The target is a ribonuclease H protein of the At1g65750 family, from Cajanus cajan: MSSLFRTLWGPQERVARQEHHVTCLQASQGQVTVHVDGSALGSPGPAGYGGLCRDNFGRWLMGFYGDAGVGDNLKAELLAILHGMKLAWRANFRNILCVSDSLLAVNLVLGPLDVLHKYAPIIAHIKELLQQSWSVCVCHSLR

The starting design is a 69-residue minibinder: MKPPVGSLRIGKYKPTIYSAPKMSDEQIERFIAILKKLLGIDSDDVELELNSEDADEDGILYFEFEDEN

Computed backbone of the complex, before any changes:
Amino acid sequence: MSSLFRTLWGPQERVARQEHHVTCLQASQGQVTVHVDGSALGSPGPAGYGGLCRDNFGRWLMGFYGDAGVGDNLKAELLAILHGMKLAWRANFRNILCVSDSLLAVNLVLGPLDVLHKYAPIIAHIKELLQQSWSVCVCHSLR
Amino acid sequence: MKPPVGSLRIGKYKPTIYSAPKMSDEQIERFIAILKKLLGIDSDDVELELNSEDADEDGILYFEFEDEN
Repeated sequence: MSSLFRTLWGPQERVARQEHHVTCLQASQGQVTVHVDGSALGSPGPAGYGGLCRDNFGRWLMGFYGDAGVGDNLKAELLAILHGMKLAWRANFRNILCVSDSLLAVNLVLGPLDVLHKYAPIIAHIKELLQQSWSVCVCHSLR
Repeated sequence: MKPPVGSLRIGKYKPTIYSAPKMSDEQIERFIAILKKLLGIDSDDVELELNSEDADEDGILYFEFEDEN
């Protein structure tokens, strides 16, 4: 018997698969790690981004991929962080470690916003997500 | 007249795809490369089936992994 009241997506719809499993597991879950990556063919060039969520037992839970349009590696890495955090929030994960191998992207996210940066809108959106009611960290790791 | 790709299988994983954007061959190659990098797989023994459905407004493919046990 699953609990219905723990969904943060409003009174009804949970993520498509999570009606009964996610609610119970979230009450007992530790930190979820969101591993993100992005790349472009050129600067600028065709770019894409994606990520995978992993629980604290090392199980892969879910993931995403998106087209970054024409851009550079930094654009793709920032979009990967943004959409990784959006996925984690929509899946009702509230203790999150977002891991990127782009030191530049991580520094831009954690540092002061430069409103003149060409990707300032993406960076600002990520910073808005950091303000939501959750425990979220963004860190750099080599791959 | 090929059917839409319905699932992505990587080793013992068979994720369920909830949305699949229209993807060029170039985008598919990049998607596979990103997945291999994040999963730590360097083998070409990866079985890939993508379900082709209408993408969401952002054009983002979402998927889940099945539990083994």

The site is an exposed face of the target's β-sheet. The binder's first helix lies across it, near target Tyr65 and Leu52, while the binder's fourth strand pairs with the sheet's edge through backbone hydrogen bonds. All structures and binding effects here are computed, not measured. Each design substitutes binder residues in the best design so far and is compared with it.

## Design 1: Leu38Gln

Leu38, on the helix, rests against target His35, Asp37, Gly51 and Leu52. According to the structural model, Leu38Gln greatly decreases binding. Glutamine keeps only His35 and Leu52, and the binder shifts. A polar amide probably suits this sheltered spot poorly.

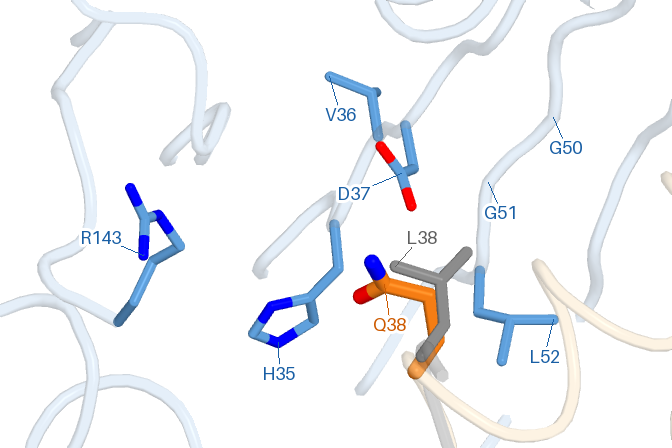
Leu38Gln near target His35, Asp37, Gly51 and Leu52, with the old side chain gray, the new one orange and target residues blue. These views use one predicted model apiece and draw its polar contacts as dashes; some don't hold up in repeat predictions, and the text doesn't count them.

## Design 2: Tyr13Asp, Leu39Ile, Phe63His

Tyr13, on the second strand, touches target Trp60, and helix residue Leu39 touches Trp60 and Leu52. Phe63, on the pairing strand, covers target Leu52, Gly63 and Phe64. The combination is predicted to be highly unfavorable for binding, and no reliable complex emerges. Making two aromatic positions more polar may be responsible, but the effects cannot be separated.

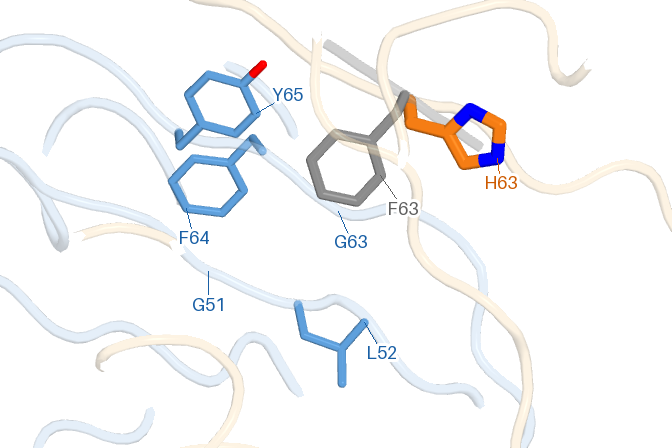
Phe63His beside target Leu52, Gly63 and Phe64.

## Design 3: Met23Val, Leu61Met, Tyr62Thr

Loop residue Met23 touches target Tyr65, and Leu61 bonds to that tyrosine backbone to backbone. Tyr62 lies against target Phe64 and Leu87. The trio is worth a look, because it impairs predicted binding. Val23 and Met61 both touch Tyr65 in a shifted pose, but Thr62 only grazes the ring's former partners. That lost coverage may contribute.

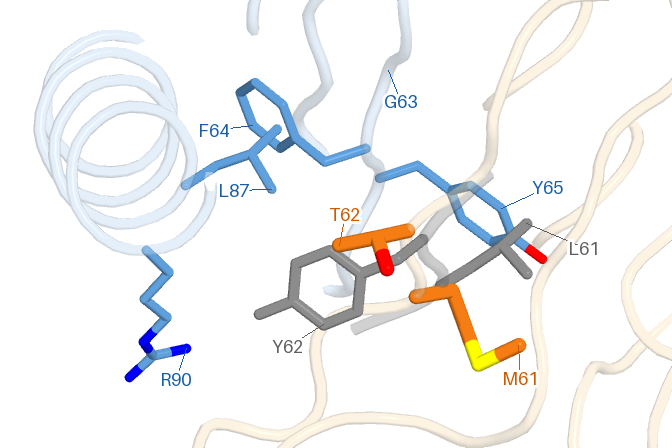
Tyr62Thr and Leu61Met with target Phe64, Tyr65 and Leu87.

## Design 4: Leu38Ser

Here Leu38Ser is examined, again replacing the leucine over target His35, Asp37, Gly51 and Leu52. Predicted binding is sharply diminished. Serine reaches only Leu52, and as the binder moves, its Phe65 loses a backbone hydrogen bond to target Leu61. With two polar replacements faring badly, the position seems to need nonpolar bulk.

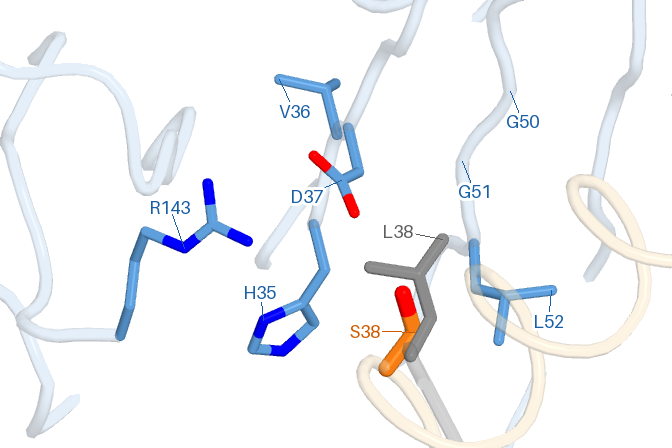
Leu38Ser among target His35, Asp37, Gly51 and Leu52.

## Design 5: Leu35Lys

Leu35 points from the helix toward target Leu52. Per the model, Leu35Lys probably impairs recognition severely. The binder finds no dependable placement, so the new contacts are unknown. Burying a charge between the helix and a greasy target side chain is likely costly.

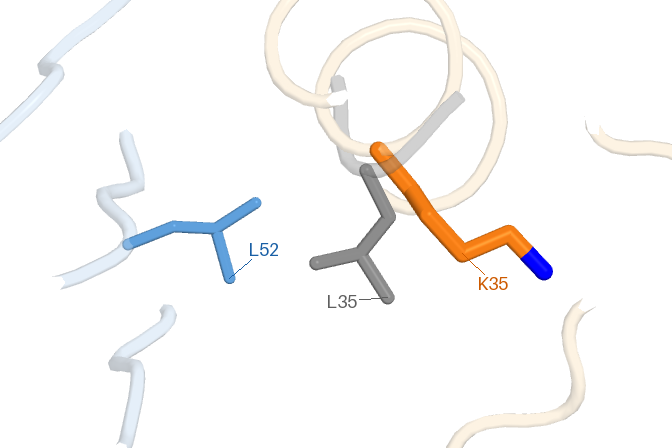
Leu35Lys opposite target Leu52.

## Design 6: Met23Val

Met23, which leans on target Tyr65, now changes alone. According to the structural model, Met23Val decreases binding. Valine makes no lasting contact, the pose moves, and binder Gln27 loses its hydrogen bond to target Asp67. Valine does reach Tyr65 in design 3, so methionine's longer chain may just make the contact more dependable.

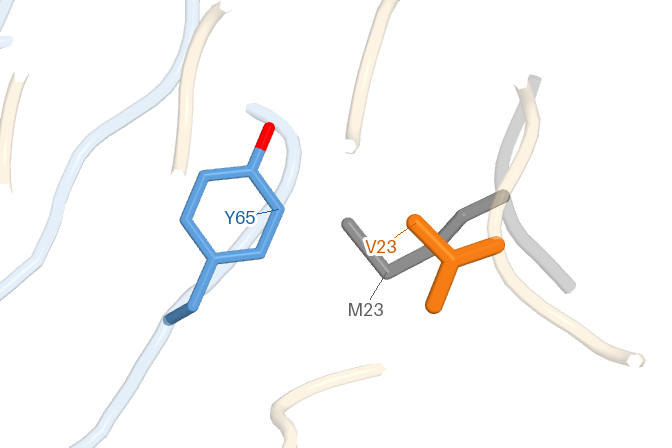
Met23Val near target Tyr65.

## Design 7: Gln27Glu, Ala33Ser, Ile60Val

On the helix, Gln27 hydrogen-bonds to target Asp67, while Ala33 has no regular partner. Loop residue Ile60 meets target Phe64 and His83. The set is roughly neutral for predicted binding. Glu27 puts a negative charge beside Asp67 and Ser33 stays clear, but Val60 adds target Tyr49 and binder Asp58 forms a salt bridge with target Lys86. Gains and losses may cancel.

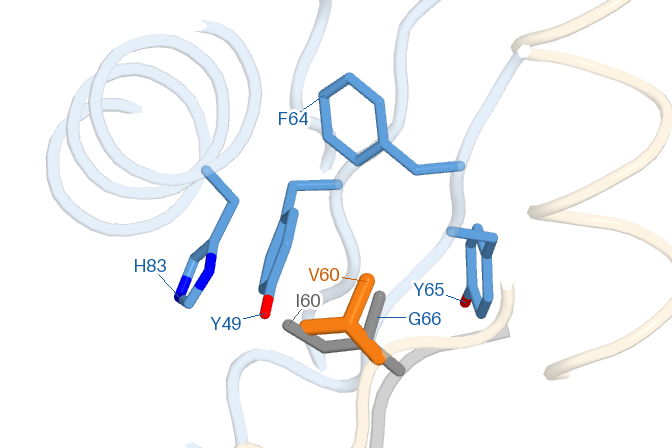
Ile60Val with target Tyr49, Phe64 and His83.

## Design 8: Tyr13Val, Tyr18Asp, Phe63Thr

Tyr13 contacts target Trp60, its strand-mate Tyr18 brushes target Ala16, and Phe63 covers target Leu52, Gly63 and Phe64. This combination merits a look, because it badly impairs predicted binding. No convincing complex forms. As in design 2, positions 13 and 63 change together, so their large rings may matter to the interface or the fold, though neither is singled out.

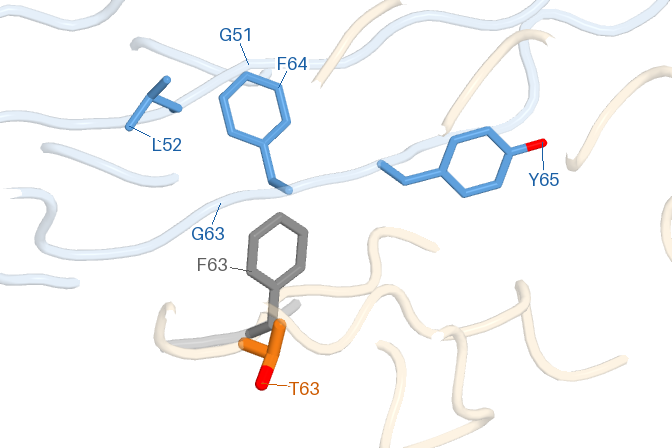
Phe63Thr beside target Leu52, Gly63 and Phe64.

## Design 9: Phe31Tyr, Leu38Phe, Leu61Ile

Here three conservative substitutions are examined. Helix residue Phe31 touches target Tyr65, Leu61 bonds to its backbone, and Leu38 sits over target Gly51 and its neighbors. Predicted binding is diminished. Ile61 keeps its bond, Tyr31 adds target Phe64, and Phe38 trades Gly51 for target Val36. Binder Arg30 and Ile34 both lose contacts, suggesting that the extra bulk displaces the helix.

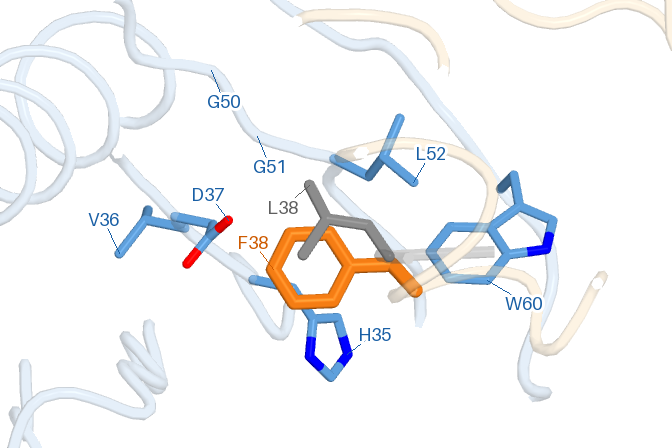
Leu38Phe with target His35, Val36, Asp37 and Leu52.

## Design 10: Gln27Asp, Arg30Phe, Phe31His

Along the helix, Gln27 bonds to target Asp67 and Phe31 touches target Tyr65. Arg30 stretches over target Leu41, Pro46, Ala47 and Gly48, bonding to Pro46's backbone. Per the model, these substitutions probably do great harm to recognition. His31 hydrogen-bonds to Tyr65 and Phe30 still lies on the target loop, but Asp27 and Phe30 make neither original bond. Binder Ile34 also leaves target Tyr49 and Gly50, so the helix appears less well seated.

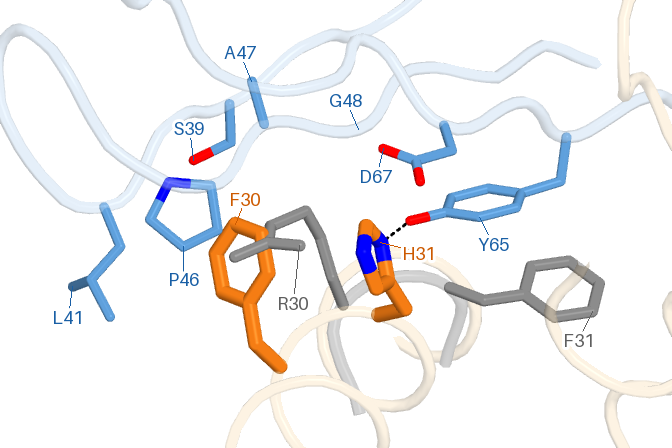
Arg30Phe and Phe31His near target Leu41, Pro46 and Tyr65.

## Design 11: Tyr18Trp, Phe63Trp, Phe65Ile

Tyr18 skims target Ala16. On the pairing strand, Phe63 covers target Leu52, Gly63 and Phe64, and Phe65 spans target Leu52, Trp60, Leu61 and Met62. According to the structural model, the three substitutions decrease binding. Trp18 stands clear and Trp63 adds target Tyr65. The strand's backbone bonds survive, but Ile65 nestles against Trp60 alone, a plausible source of the loss.

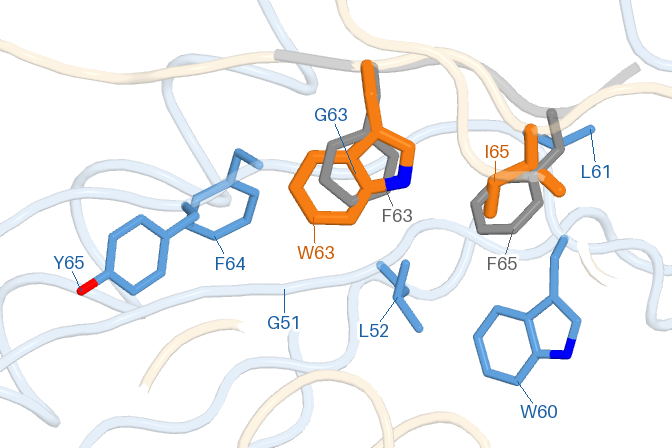
Phe63Trp and Phe65Ile with target Leu52, Trp60 and Tyr65.

## Design 12: Glu29Lys

Glu29 sits on the helix without a regular target partner. Glu29Lys is predicted to be strongly favorable for binding, and this becomes the best design so far. Lysine has no partner either, although neighboring Arg30 exchanges target Leu41 for Tyr65. The contacts do not explain so large a gain. Reversing a charge on this acidic binder might stabilize the helix or ease longer-range repulsion.

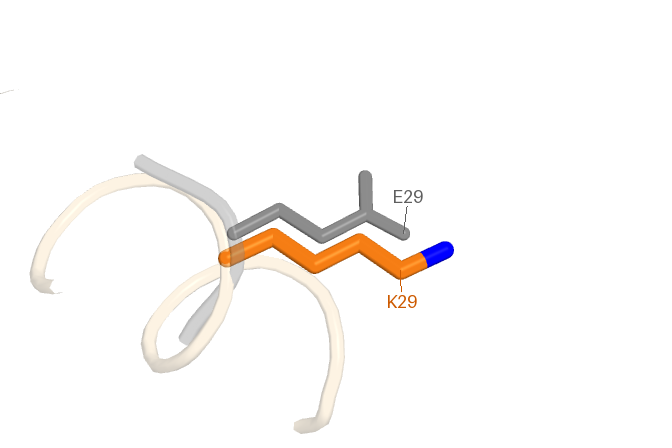
Glu29Lys, with no target residue near enough to draw.

## Design 13: Leu35Ile

With Lys29 in place, Leu35 still contacts target Leu52. Leu35Ile is worth a look, because it greatly impairs predicted binding. Isoleucine only skims target Leu52 and Phe64, and binder Tyr13 and Ile34 lose target Trp60 and Tyr65, respectively. It is as greasy as leucine but branches nearer the backbone, so shape seems to matter as well as polarity.

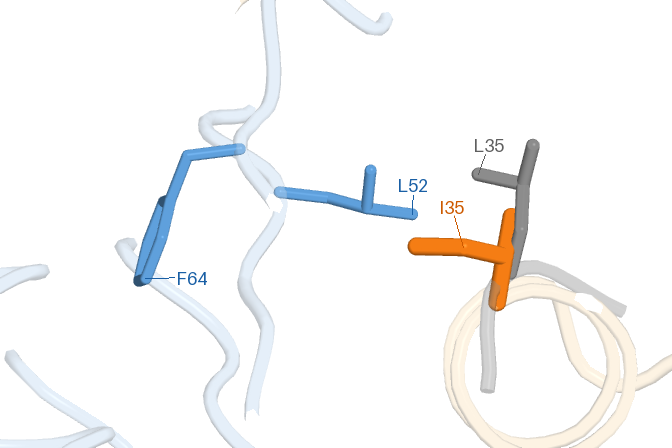
Leu35Ile near target Leu52 and Phe64.

## Design 14: Glu26Trp, Leu39Tyr, Phe63Tyr

Here three aromatic substitutions are examined. Helix residue Glu26 touches target Pro46, Leu39 touches target Leu52 and Trp60, and Phe63 covers target Leu52, Gly63 and Phe64. Predicted binding is diminished. Trp26 and Tyr39 keep their partners, but binder Leu35, Leu38 and Tyr63 all lose Leu52. Larger side chains may be prying that cluster apart.

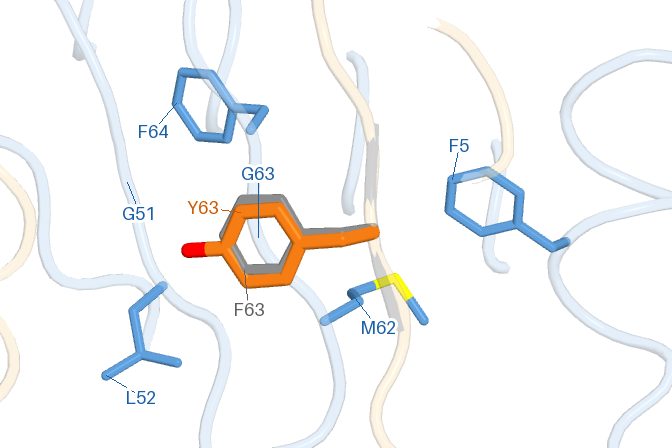
Phe63Tyr with target Leu52, Gly63 and Phe64.

## Design 15: Tyr62Phe

Tyr62 lies on target Phe64 and Leu87. Per the model, Tyr62Phe probably leaves recognition intact, and it is not carried forward. Phenylalanine keeps Leu87 and exchanges Phe64 for target Met62. The hydroxyl seems dispensable here as long as the ring remains.

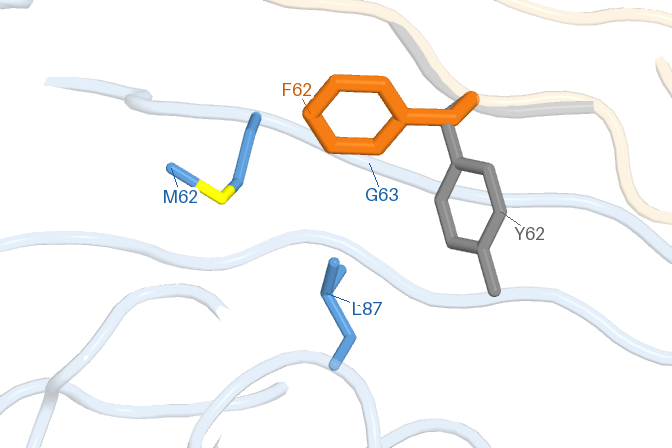
Tyr62Phe near target Met62 and Leu87, with the old binder overlaid on the new pose.

## Design 16: Phe31Ile

Phe31 meets the ring of target Tyr65. According to the structural model, Phe31Ile sharply decreases binding. Isoleucine touches Tyr65 and adds target Gly48, but binder Arg30 loses both, and Tyr13 loses target Trp60. Phenylalanine's flat, nonpolar ring probably positions the helix better than a branched side chain can.

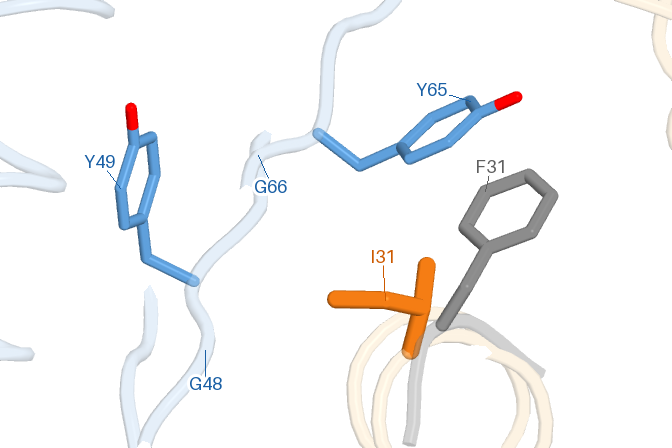
Phe31Ile with target Gly48 and Tyr65.

## Design 17: Met1Gln, Pro15Leu, Gln27Glu

Met1 at the terminus and Pro15 in the second strand have no consistent target contacts, while Gln27 hydrogen-bonds to target Asp67. The set is favorable for predicted binding and becomes the best design so far. Gln1 and Leu15 stay clear of the target, and Glu27 again faces a like charge. Elsewhere, binder Leu38 gains target Val36 and binder Asp58 forms a salt bridge with target Arg90. Removing proline may steady the strand, but no single substitution can take the credit.

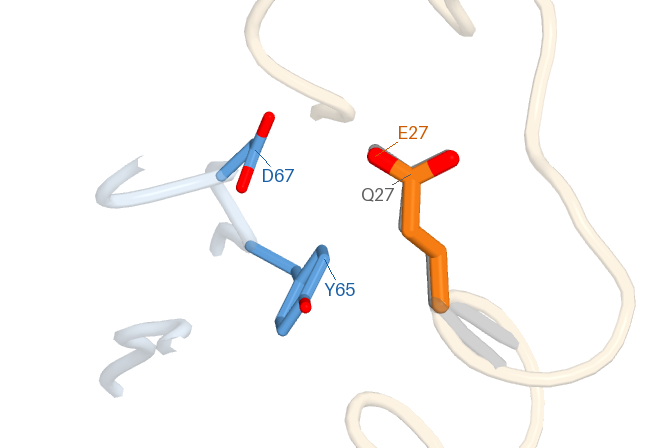
Gln27Glu near target Tyr65 and Asp67.

## Design 18: Lys37Tyr

Lys37, on the helix, forms salt bridges with target Asp37 and Asp101. Lys37Tyr deserves a look, because it hardly moves predicted binding. Tyrosine lies against Asp37 and hydrogen-bonds to Asp101, while binder Asp58 gains target His83 and Lys86. These contacts may offset the lost salt bridges. Lysine stays.

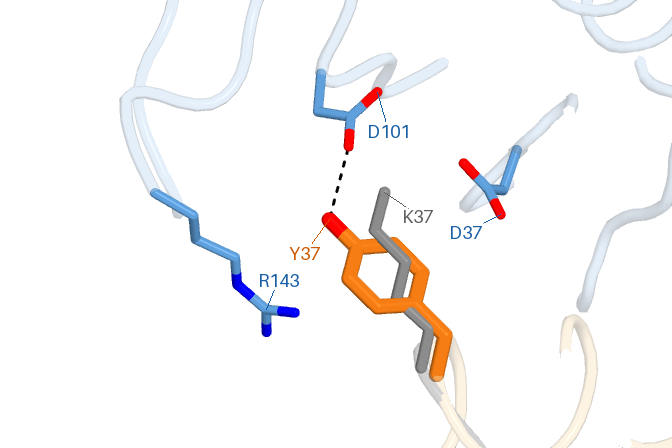
Lys37Tyr with target Asp37 and Asp101.

## Design 19: Phe63Tyr

Here Phe63Tyr is examined alone, at the position covering target Leu52, Gly63 and Phe64. Predicted binding is essentially unaffected, and phenylalanine stays. Tyrosine keeps those partners and the backbone bond, though binder Asp58 loses target Arg90. The hydroxyl appears tolerated, which suggests that design 14's loss involves its other substitutions.

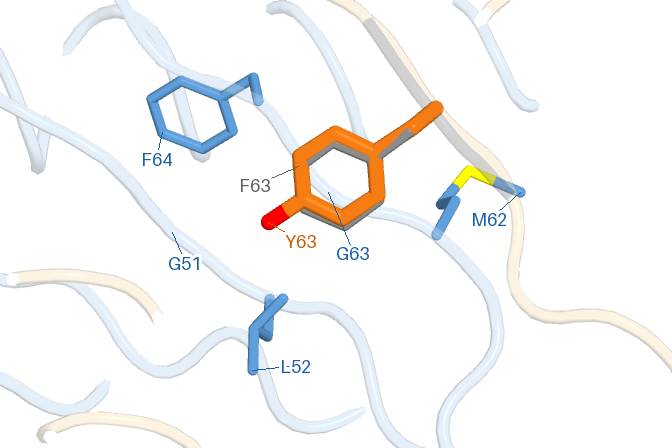
Phe63Tyr beside target Leu52, Gly63 and Phe64.

## The final design

Design 17 is the best overall, carrying Met1Gln, Pro15Leu, Gln27Glu and Glu29Lys: QKPPVGSLRIGKYKLTIYSAPKMSDEEIKRFIAILKKLLGIDSDDVELELNSEDADEDGILYFEFEDEN

Its interface is confidently modelled, and it is predicted to bind far better than the starting design.

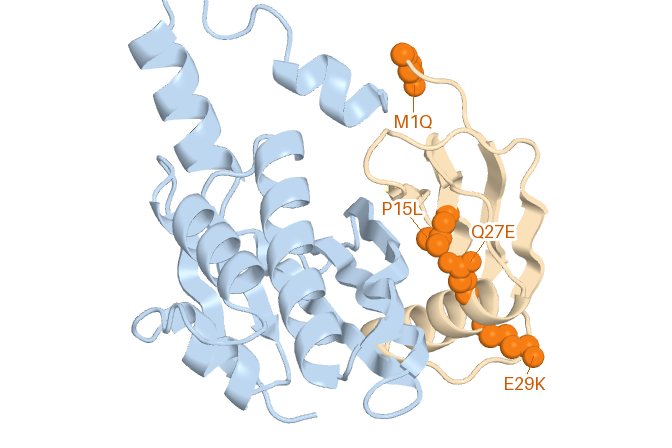
The final complex, with the target pale blue, the binder pale orange and the substituted side chains as orange spheres.

## What this target wants

The predictions favor a closely fitted, nonpolar helix face. Binder Leu35 and Leu38 carry the interface around target Leu52, and Phe31 does so at target Tyr65, supported by Met23 and Ile34. Avoid polar side chains at 38, charge at 35, and branching next to the backbone at 23, 31 or 35.

They also favor a strand paired to the target's edge through binder positions 61, 63 and 65. Phenylalanine or tyrosine serves at 62 and 63. Evidence for keeping Tyr13, Arg30, Leu39 and Phe65 is weaker, since each changes only alongside other residues.

The polar rim looks more forgiving. Position 37 accepts lysine or tyrosine opposite the target's aspartates, and the hydrogen bond from 27 seems optional. The largest predicted gain comes from Lys29, which makes no steady target contact, so the models favor preserving the nonpolar core while exploring positions outside it.